Interviewer: The target is a zinc finger domain-containing protein from Streptomyces, possibly just one domain of it: MTSRAQLRLPQIEMRCSWCQASPGDPCTNQRGNRARRTDTHTARRDLWVIATTACPDCQAPAGTGCSAANGLPLTGVHPQREKSAADEHARAVEESSRNVQGRAERPR

The starting antibody Fv, with its heavy (H:) and light (L:) chains each numbered sequentially, is: VH: EVKLVESGGDLVKPGGSLKLSCAASGFTFSDYFMSWVRQTPDKRLEWVATIEDDGDDEYYPDSVKGRFTISRDNAKNTLYLQMSSLKSEDTAMYYCARSDPYQNKGMIYWGQGTTVTVSS VL: DIELTQSPSSLTVTAGEKVTMSCKSSQSLLDSVIKINLLTWYQQKPGQPPKLLIYWASRRYSGVPDRFTGSGSGRDFTLTISSVQAEDLAVYYCQNLYQLPRTFGAGTKLELK

The two are predicted to dock like this:
Amino acid sequence: MTSRAQLRLPQIEMRCSWCQASPGDPCTNQRGNRARRTDTHTARRDLWVIATTACPDCQAPAGTGCSAANGLPLTGVHPQREKSAADEHARAVEESSRNVQGRAERPR
Amino acid sequence: EVKLVESGGDLVKPGGSLKLSCAASGFTFSDYFMSWVRQTPDKRLEWVATIEDDGDDEYYPDSVKGRFTISRDNAKNTLYLQMSSLKSEDTAMYYCARSDPYQNKGMIYWGQGTTVTVSS
Amino acid sequence: DIELTQSPSSLTVTAGEKVTMSCKSSQSLLDSVIKINLLTWYQQKPGQPPKLLIYWASRRYSGVPDRFTGSGSGRDFTLTISSVQAEDLAVYYCQNLYQLPRTFGAGTKLELK
């Protein structure tokens, strides 16, 4: 399990619907000869964000894309939603580490 | 209001070249992937090209790869399609479309199209 | 390449009738991790460019009337119009958003008597 201090790009664990990068592999260009090492295609990240959490800004539920203030679909996700998904991932990673550790050390 | 206006469609001979333009307004052009989609006379739709928001990467189906080049000038809010080695099967209405930034919903905004006819 | 087979190629119906049309994919369009089907439906009225109706197989785009319903999963998808209106005269296309190339079906033409 990745510790809290070693947060990763969680969307990397899913396939990219744009470039077809396999789970665990970086996004690439069409030829496959240029890899993204520090980010992913927006398709990969934003689908993961949408599937993971509801939006605290526009109240779109998990599985539903964000809406802009004018009621039209947002072209991406609200920054607060992306942060919420990242925080949920980090907490889930930390809780998994704590549960494994807690089984061995949980007298409290 | 999002607006996309294509131009440059013409009648050309097989083997010829043509450059299409698409003027964009009503949105921050440099934030979006842009695409060309064509509709042949039998009304079939075919995705032709996509370019990333900063112009770093371009994507094509095999039917046009090596013959068509998509490009953009973000300072001029303009998308281009350079076509070469044109064939009769390239005859179509060519649409400029704004790809959704997720690349997973499709194309929400389309221009009215420009017609390319390849005929001897 | 993903092939999308639409059927029927055309339909003629009376206004107010229910219409169902099919889009079948040569491979699954379901992303198994996020459980979203990456299929889009477009409507193209005569003399107009295509207009996005439904994305992710079942999500209506803003402003699309609720008589339009997308359904299905995996390889088999359906667009249903519960009570056809005169303004629904169009060709309807499905599109694969699962991978490149972003292929389209051949379309279903809806005509009114």

Designer: None of these binders has been made or tested, so structures and binding effects alike are predictions.

Interviewer: The first design changes H: aspartate 57 to leucine, in CDR-H2. The starting Fv has no reliable placement on the target, so the aspartate has no known partner. What does this do to binding?

Designer: It is predicted to impair binding. The complex remains unresolved, so I cannot trace the loss to a contact. The starting sequence stays as the baseline.

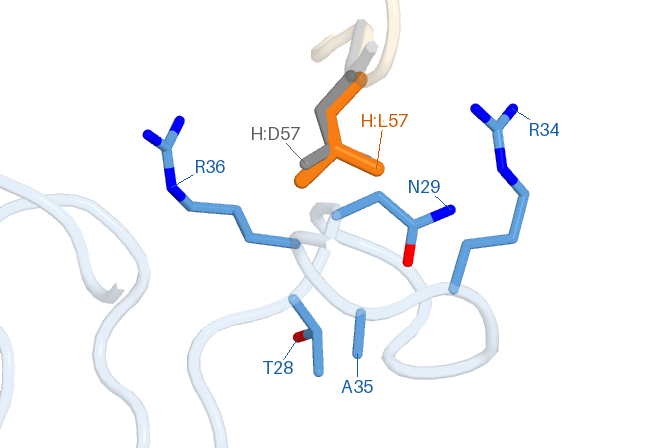
H: aspartate 57 to leucine near target Asn29, Arg34 and Arg36, with the old binder laid onto the new pose, the old side chain gray, the new one orange and target residues blue. Each close-up shows one of several predicted models, with close polar atoms joined by dashes; some don't hold up in repeat predictions, and the text doesn't count them.

Interviewer: Does H: asparagine 104 to aspartate, in CDR-H3 and likewise without assignable contacts, make the binder less effective?

Designer: Yes, less effective in the prediction. It adds negative charge with little change in shape, but without a dependable pose I cannot say what that charge meets.

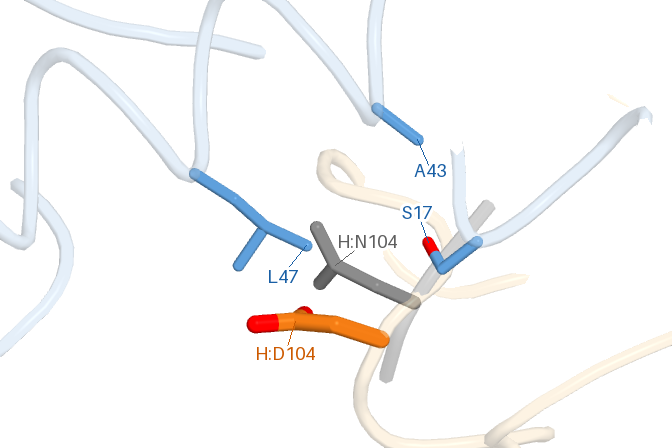
H: asparagine 104 to aspartate, with target Ser17, Ala43 and Leu47.

Interviewer: H: Tyr109, at the end of CDR-H3, also has no established partner. Does H: tyrosine 109 to leucine give better affinity than the baseline?

Designer: No, poorer predicted affinity. The Fv still finds no settled position, and the cost of losing the ring goes unexplained.

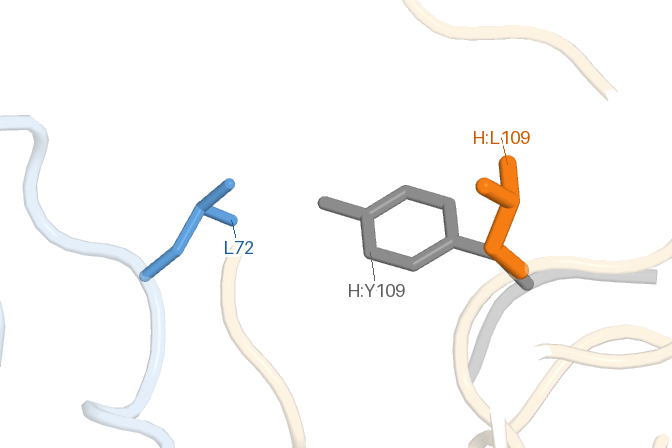
H: tyrosine 109 to leucine, with target Leu72.

Interviewer: Would H: glutamine 103 to tryptophan, at another CDR-H3 position with unknown contacts, make a stronger or weaker candidate?

Designer: Weaker, the model suggests. Tryptophan offers a broad surface for burial, but no trustworthy interface forms around it.

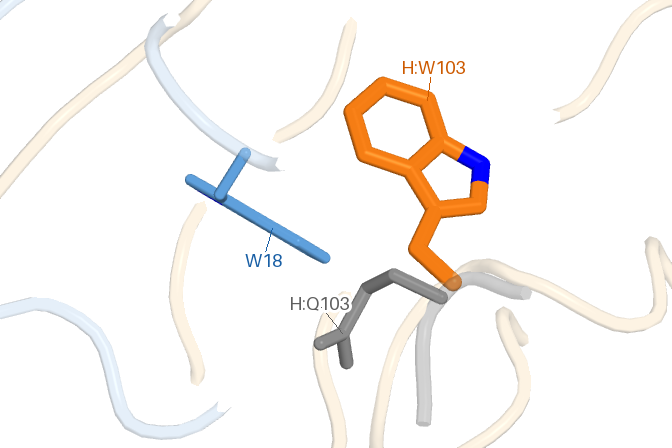
H: glutamine 103 to tryptophan near target Trp18, with the old binder laid onto the new pose.

Interviewer: Take H: asparagine 104 to tryptophan together with L: serine 62 to valine, in CDR-L2. Neither old residue has a defined contact. What happens to the interaction?

Designer: It is predicted to loosen. The placement stays uncertain, and I cannot divide the blame between the substitutions. The baseline is still the starting Fv.

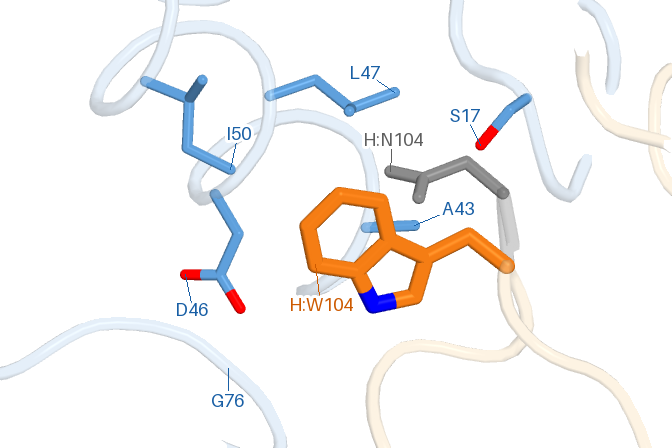
H: asparagine 104 to tryptophan, with target Ser17, Ala43, Asp46 and Leu47.

Interviewer: Now combine H: phenylalanine 33 to tyrosine in CDR-H1, L: valine 33 to methionine in CDR-L1, and L: serine 62 to alanine, again with no prior contacts to go on. Which way does binding move?

Designer: Upward: predicted binding improves, and a credible pose appears. H: Tyr33 rests against target Trp18, L: Met33 meets target Met14, and L: Ala62 grazes target Leu72. These nonpolar contacts may help settle the Fv, though no single substitution can take the credit. All three enter the baseline.

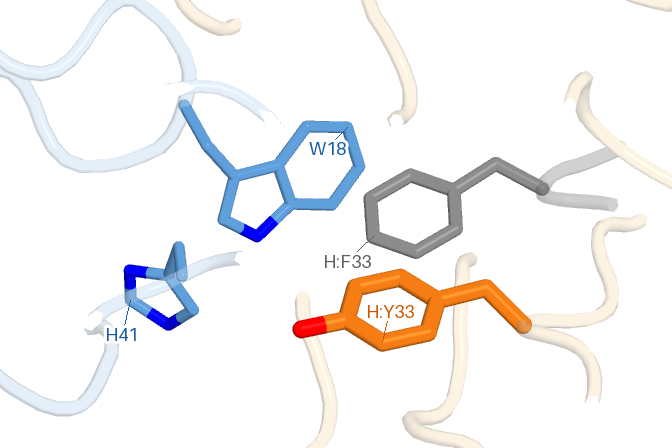
H: phenylalanine 33 to tyrosine, with target Trp18 and His41.

Interviewer: With H: Tyr33 against target Trp18, what does H: tyrosine 33 to leucine do to binding?

Designer: It severely impairs predicted binding, and the pose becomes unreliable again. Leucine is hydrophobic too, but probably cannot replace a flat ring against the tryptophan. Tyrosine stays.

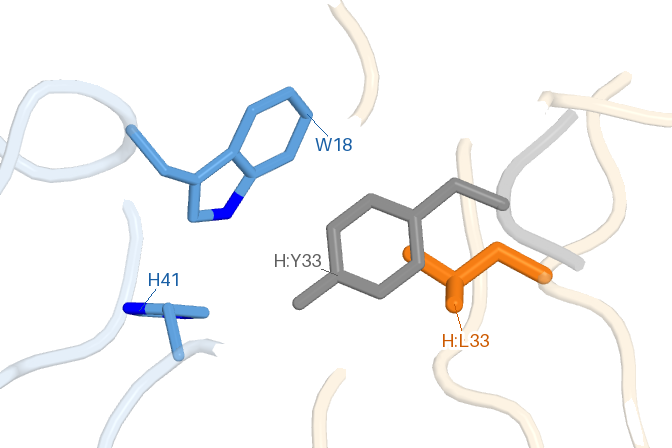
H: tyrosine 33 to leucine, with target Trp18 and His41.

Interviewer: In CDR-H3, H: Tyr102 lies against target Thr42, Asp46 and Gly76, hydrogen bonds to Glu82, and makes a backbone-to-backbone bond with Ala43. Does H: tyrosine 102 to histidine make the binder less effective?

Designer: No, it is predicted to be more effective, and becomes the baseline. Histidine fits against target Thr42, Thr75 and Gly76 and hydrogen bonds to Asp46. A smaller ring with a hydrogen bond donor may suit that acidic neighbor better.

Other contacts shift too. H: Lys105 trades its salt bridge with target Asp46 for a bond to the Leu74 backbone, and L: Ala62 closes on target Leu72. H: Gln103 and H: Asn104 lose their bonds to target Thr42 and Asp46, respectively.

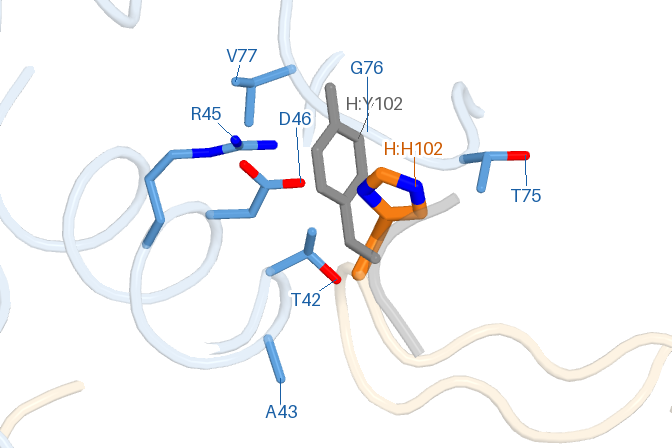
H: tyrosine 102 to histidine, with target Thr42, Asp46, Thr75 and Gly76.

Interviewer: In CDR-L3, L: Tyr98 leans on target Arg15 and bonds to it through its own backbone. Does L: tyrosine 98 to leucine give better affinity?

Designer: No, far poorer predicted affinity, with no dependable pose left. Leucine has the same backbone, so the missing ring is the likely cause, as aromatic faces pair well with arginine. The baseline keeps tyrosine.

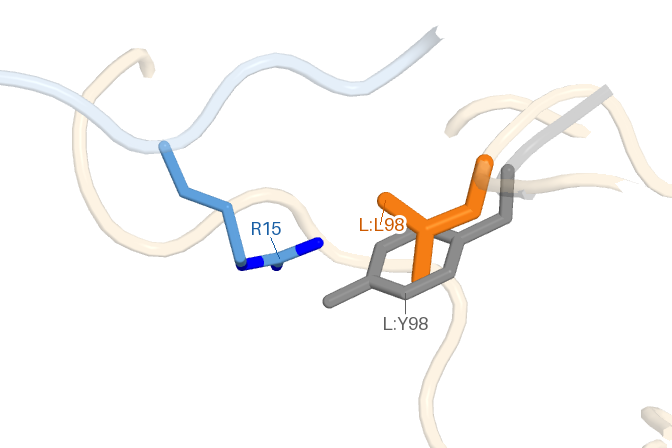
L: tyrosine 98 to leucine, with target Arg15.

Interviewer: Next come H: serine 99 to glutamate in CDR-H3 and L: aspartate 31 to glutamate in CDR-L1. The serine has no lasting contact, and the aspartate only brushes target Met14 and Arg15. Stronger or weaker?

Designer: Stronger, it seems from the prediction, and both join the baseline. H: Glu99 lies against target Trp18. L: Glu31 contacts target Met14 and Arg15, forming a salt bridge with the arginine. Longer reach plausibly helps at both positions, but their effects are not separated.

Meanwhile L: Trp56 gains contact with target Leu47, while H: Lys105 and L: Ala62 let go of target Leu74 and Leu72.

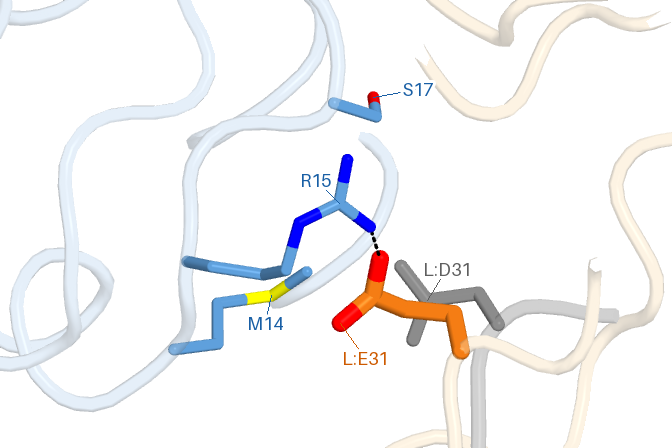
L: aspartate 31 to glutamate, with target Met14, Arg15 and Ser17.

Interviewer: H: Tyr33 still sits against target Trp18. What does H: tyrosine 33 to leucine do to the interaction on this baseline?

Designer: It loosens the predicted interaction greatly. This time the pose survives and leucine still touches target Trp18, so merely making contact seems insufficient. Tyrosine's broad ring, or perhaps its hydroxyl, appears to matter, and it stays.

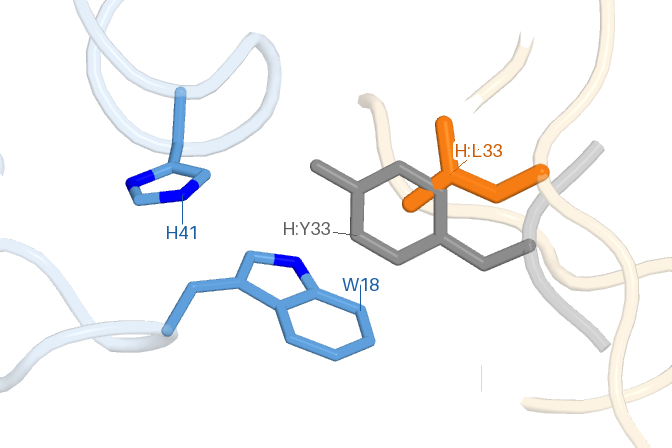
H: tyrosine 33 to leucine, with target Trp18 and His41.

Interviewer: Consider H: threonine 50 to methionine, L: glutamate 31 to aspartate and L: arginine 102 to aspartate. The threonine, in CDR-H2, and the arginine, in CDR-L3, both touch target Trp18, and the arginine also bonds to the Ser17 backbone. The glutamate contacts target Met14 and pairs with Arg15. Which way does binding go?

Designer: Sharply downward in the prediction, and the Fv loses its defined placement. Methionine may crowd target Trp18, the arginine's replacement reverses a charge beside it, and the shorter acid may miss target Arg15. Any of these could contribute, although earlier designs held a pose with L: Asp31. None is kept.

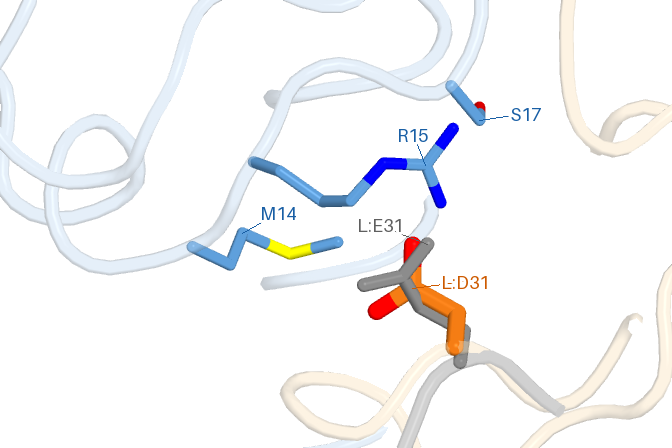
L: glutamate 31 to aspartate near target Met14, Arg15 and Ser17, with the variant laid onto the earlier design's pose.

Interviewer: H: Asn104 now hydrogen bonds to target Ser17. What does H: asparagine 104 to leucine do to binding?

Designer: It enhances predicted binding and gives a new baseline. Leucine nestles among target Ser17, Trp18, Ala43 and Leu47, while L: Glu31 picks up a hydrogen bond to that serine. This largely nonpolar patch seems to suit a medium hydrophobic side chain. Aspartate may be too polar and tryptophan too bulky, though both appeared in designs lacking a settled pose, and tryptophan came with another substitution.

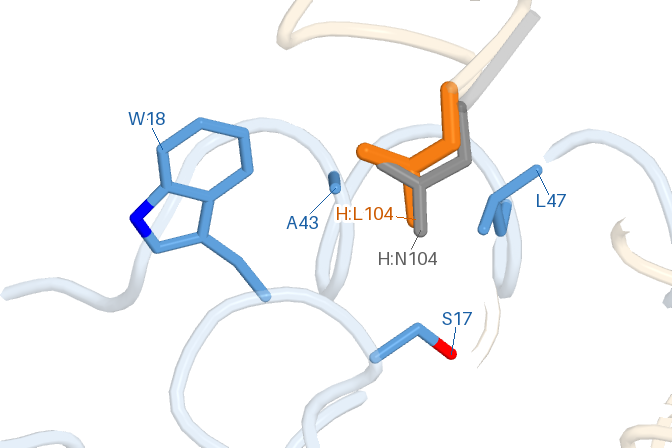
H: asparagine 104 to leucine, with target Ser17, Trp18, Ala43 and Leu47.

Interviewer: In CDR-L1, L: Ile34 touches target Met14, Leu47 and Ala51. Does L: isoleucine 34 to valine make the binder less effective?

Designer: No, about equally effective in the model. Valine loses target Leu47 but keeps Met14 and Ala51, which apparently suffices. With no gain, isoleucine stays.

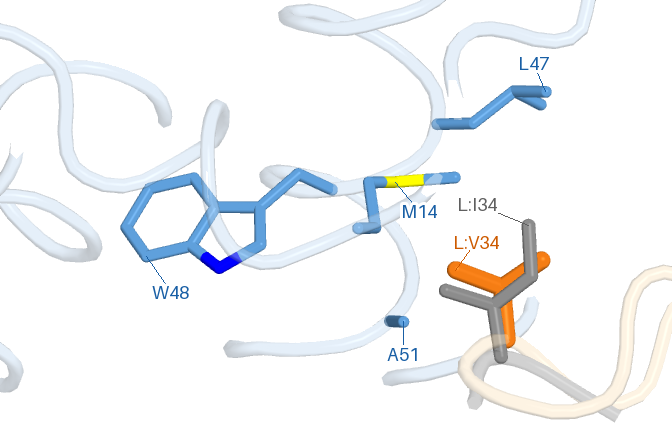
L: isoleucine 34 to valine, with target Met14, Leu47 and Ala51.

Interviewer: H: Gln103 rests on target Ile50 and hydrogen bonds to the backbone of Leu74, Thr75 and Gly76. Does H: glutamine 103 to threonine give better affinity?

Designer: No, about equal predicted affinity. Threonine only skims target Leu47, Ile50 and Gly76, and the contacts do not explain why losing those bonds costs so little. The baseline retains glutamine.

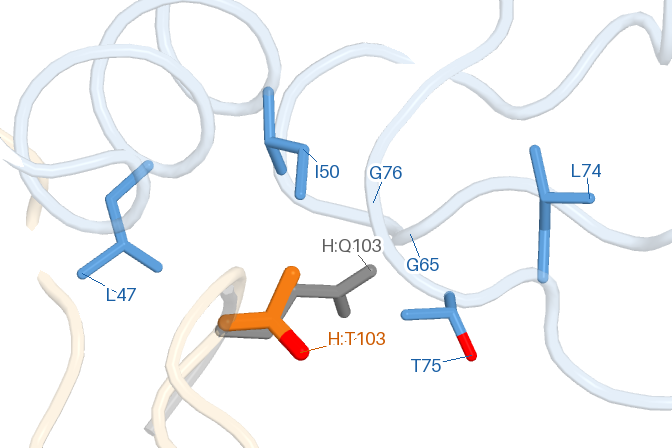
H: glutamine 103 to threonine, with target Leu47, Ile50 and the Leu74 to Gly76 loop.

Interviewer: In CDR-H2, H: Glu58 makes only glancing contact with target Gln30. Would H: glutamate 58 to threonine be stronger or weaker?

Designer: Neither; it seems equivalent in the prediction. Threonine is just as marginal against target Gln30, so the position probably contributes little. The baseline is unchanged.

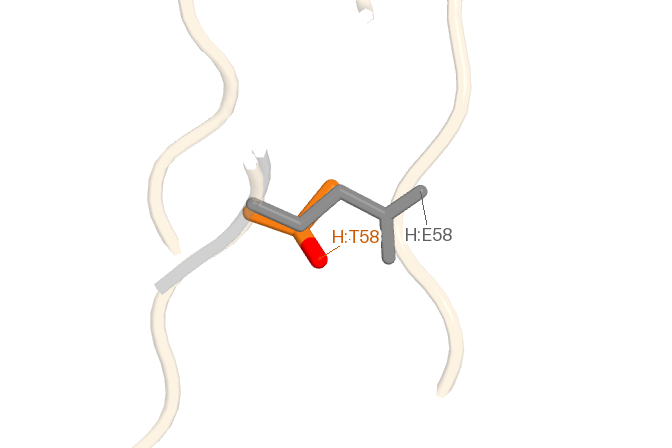
H: glutamate 58 to threonine, with no target residue close enough to be drawn.

Interviewer: In CDR-L3, L: Gln99 lies against target Gln20. What does L: glutamine 99 to asparagine do to the interaction?

Designer: Nothing notable; the predicted interaction holds. Asparagine keeps target Gln20 and adds a hydrogen bond to Arg15. L: Leu97 and L: Tyr98 gain backbone bonds to target Ser17, and L: Glu31 settles against target Arg15. However, that glutamate loses its bond to target Ser17, and L: Leu100 loses its backbone bond to target Gln20. The exchanges seem to cancel, and glutamine stays.

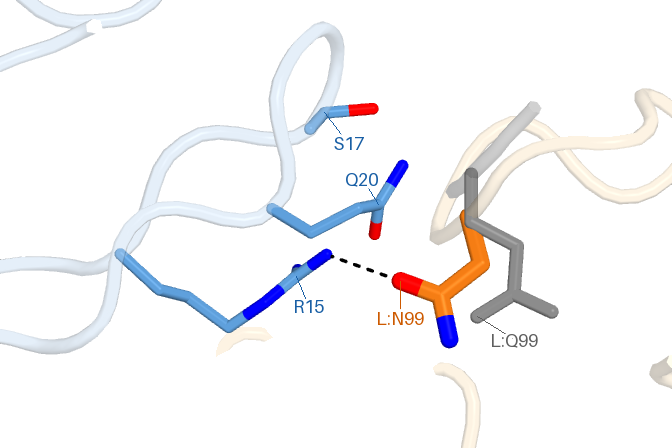
L: glutamine 99 to asparagine, with target Arg15, Ser17 and Gln20.

Interviewer: Which design is best overall?

Designer: The baseline that introduced H: Leu104, which also carries H: Tyr33, H: Glu99, H: His102, L: Glu31, L: Met33 and L: Ala62. Its interface is confidently modelled, and its predicted binding is far better than the starting Fv's.

Its sequence is: VH: EVKLVESGGDLVKPGGSLKLSCAASGFTFSDYYMSWVRQTPDKRLEWVATIEDDGDDEYYPDSVKGRFTISRDNAKNTLYLQMSSLKSEDTAMYYCAREDPHQLKGMIYWGQGTTVTVSS VL: DIELTQSPSSLTVTAGEKVTMSCKSSQSLLESMIKINLLTWYQQKPGQPPKLLIYWASRRYAGVPDRFTGSGSGRDFTLTISSVQAEDLAVYYCQNLYQLPRTFGAGTKLELK

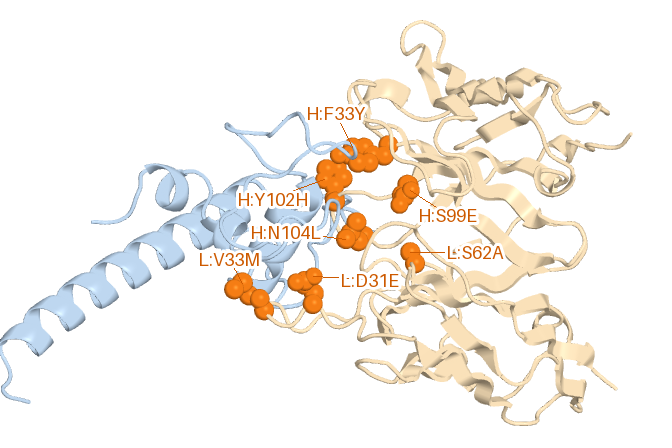
The whole final complex, with the target pale blue, the binder pale orange and side chains that differ from the start as orange spheres.

Interviewer: What does this target want from a binder?

Designer: The predictions favor enclosing target Trp18, with tyrosine at H:33, a medium hydrophobic side chain at H:104, and H: Thr50, H: Tyr59, H: Glu99 and L: Arg102 around them. They favor histidine at H:102 for target Asp46, and an aromatic ring at L:98 for target Arg15, probably helped by a long acid at L:31.

Nonpolar residues at L:33, L:34 and L:56 cover target Met14, Leu47 and Ile50. H: Glu52 and H: Asp57 form salt bridges with target Arg36 and Arg34, though their worth is not isolated in this pose. L:34, L:99, H:58 and H:103 each tolerate the smaller replacement tried, without benefit.

The predictions argue most strongly against leucine in place of H: Tyr33 or L: Tyr98, and against combining methionine at H:50 with aspartates at L:31 and L:102.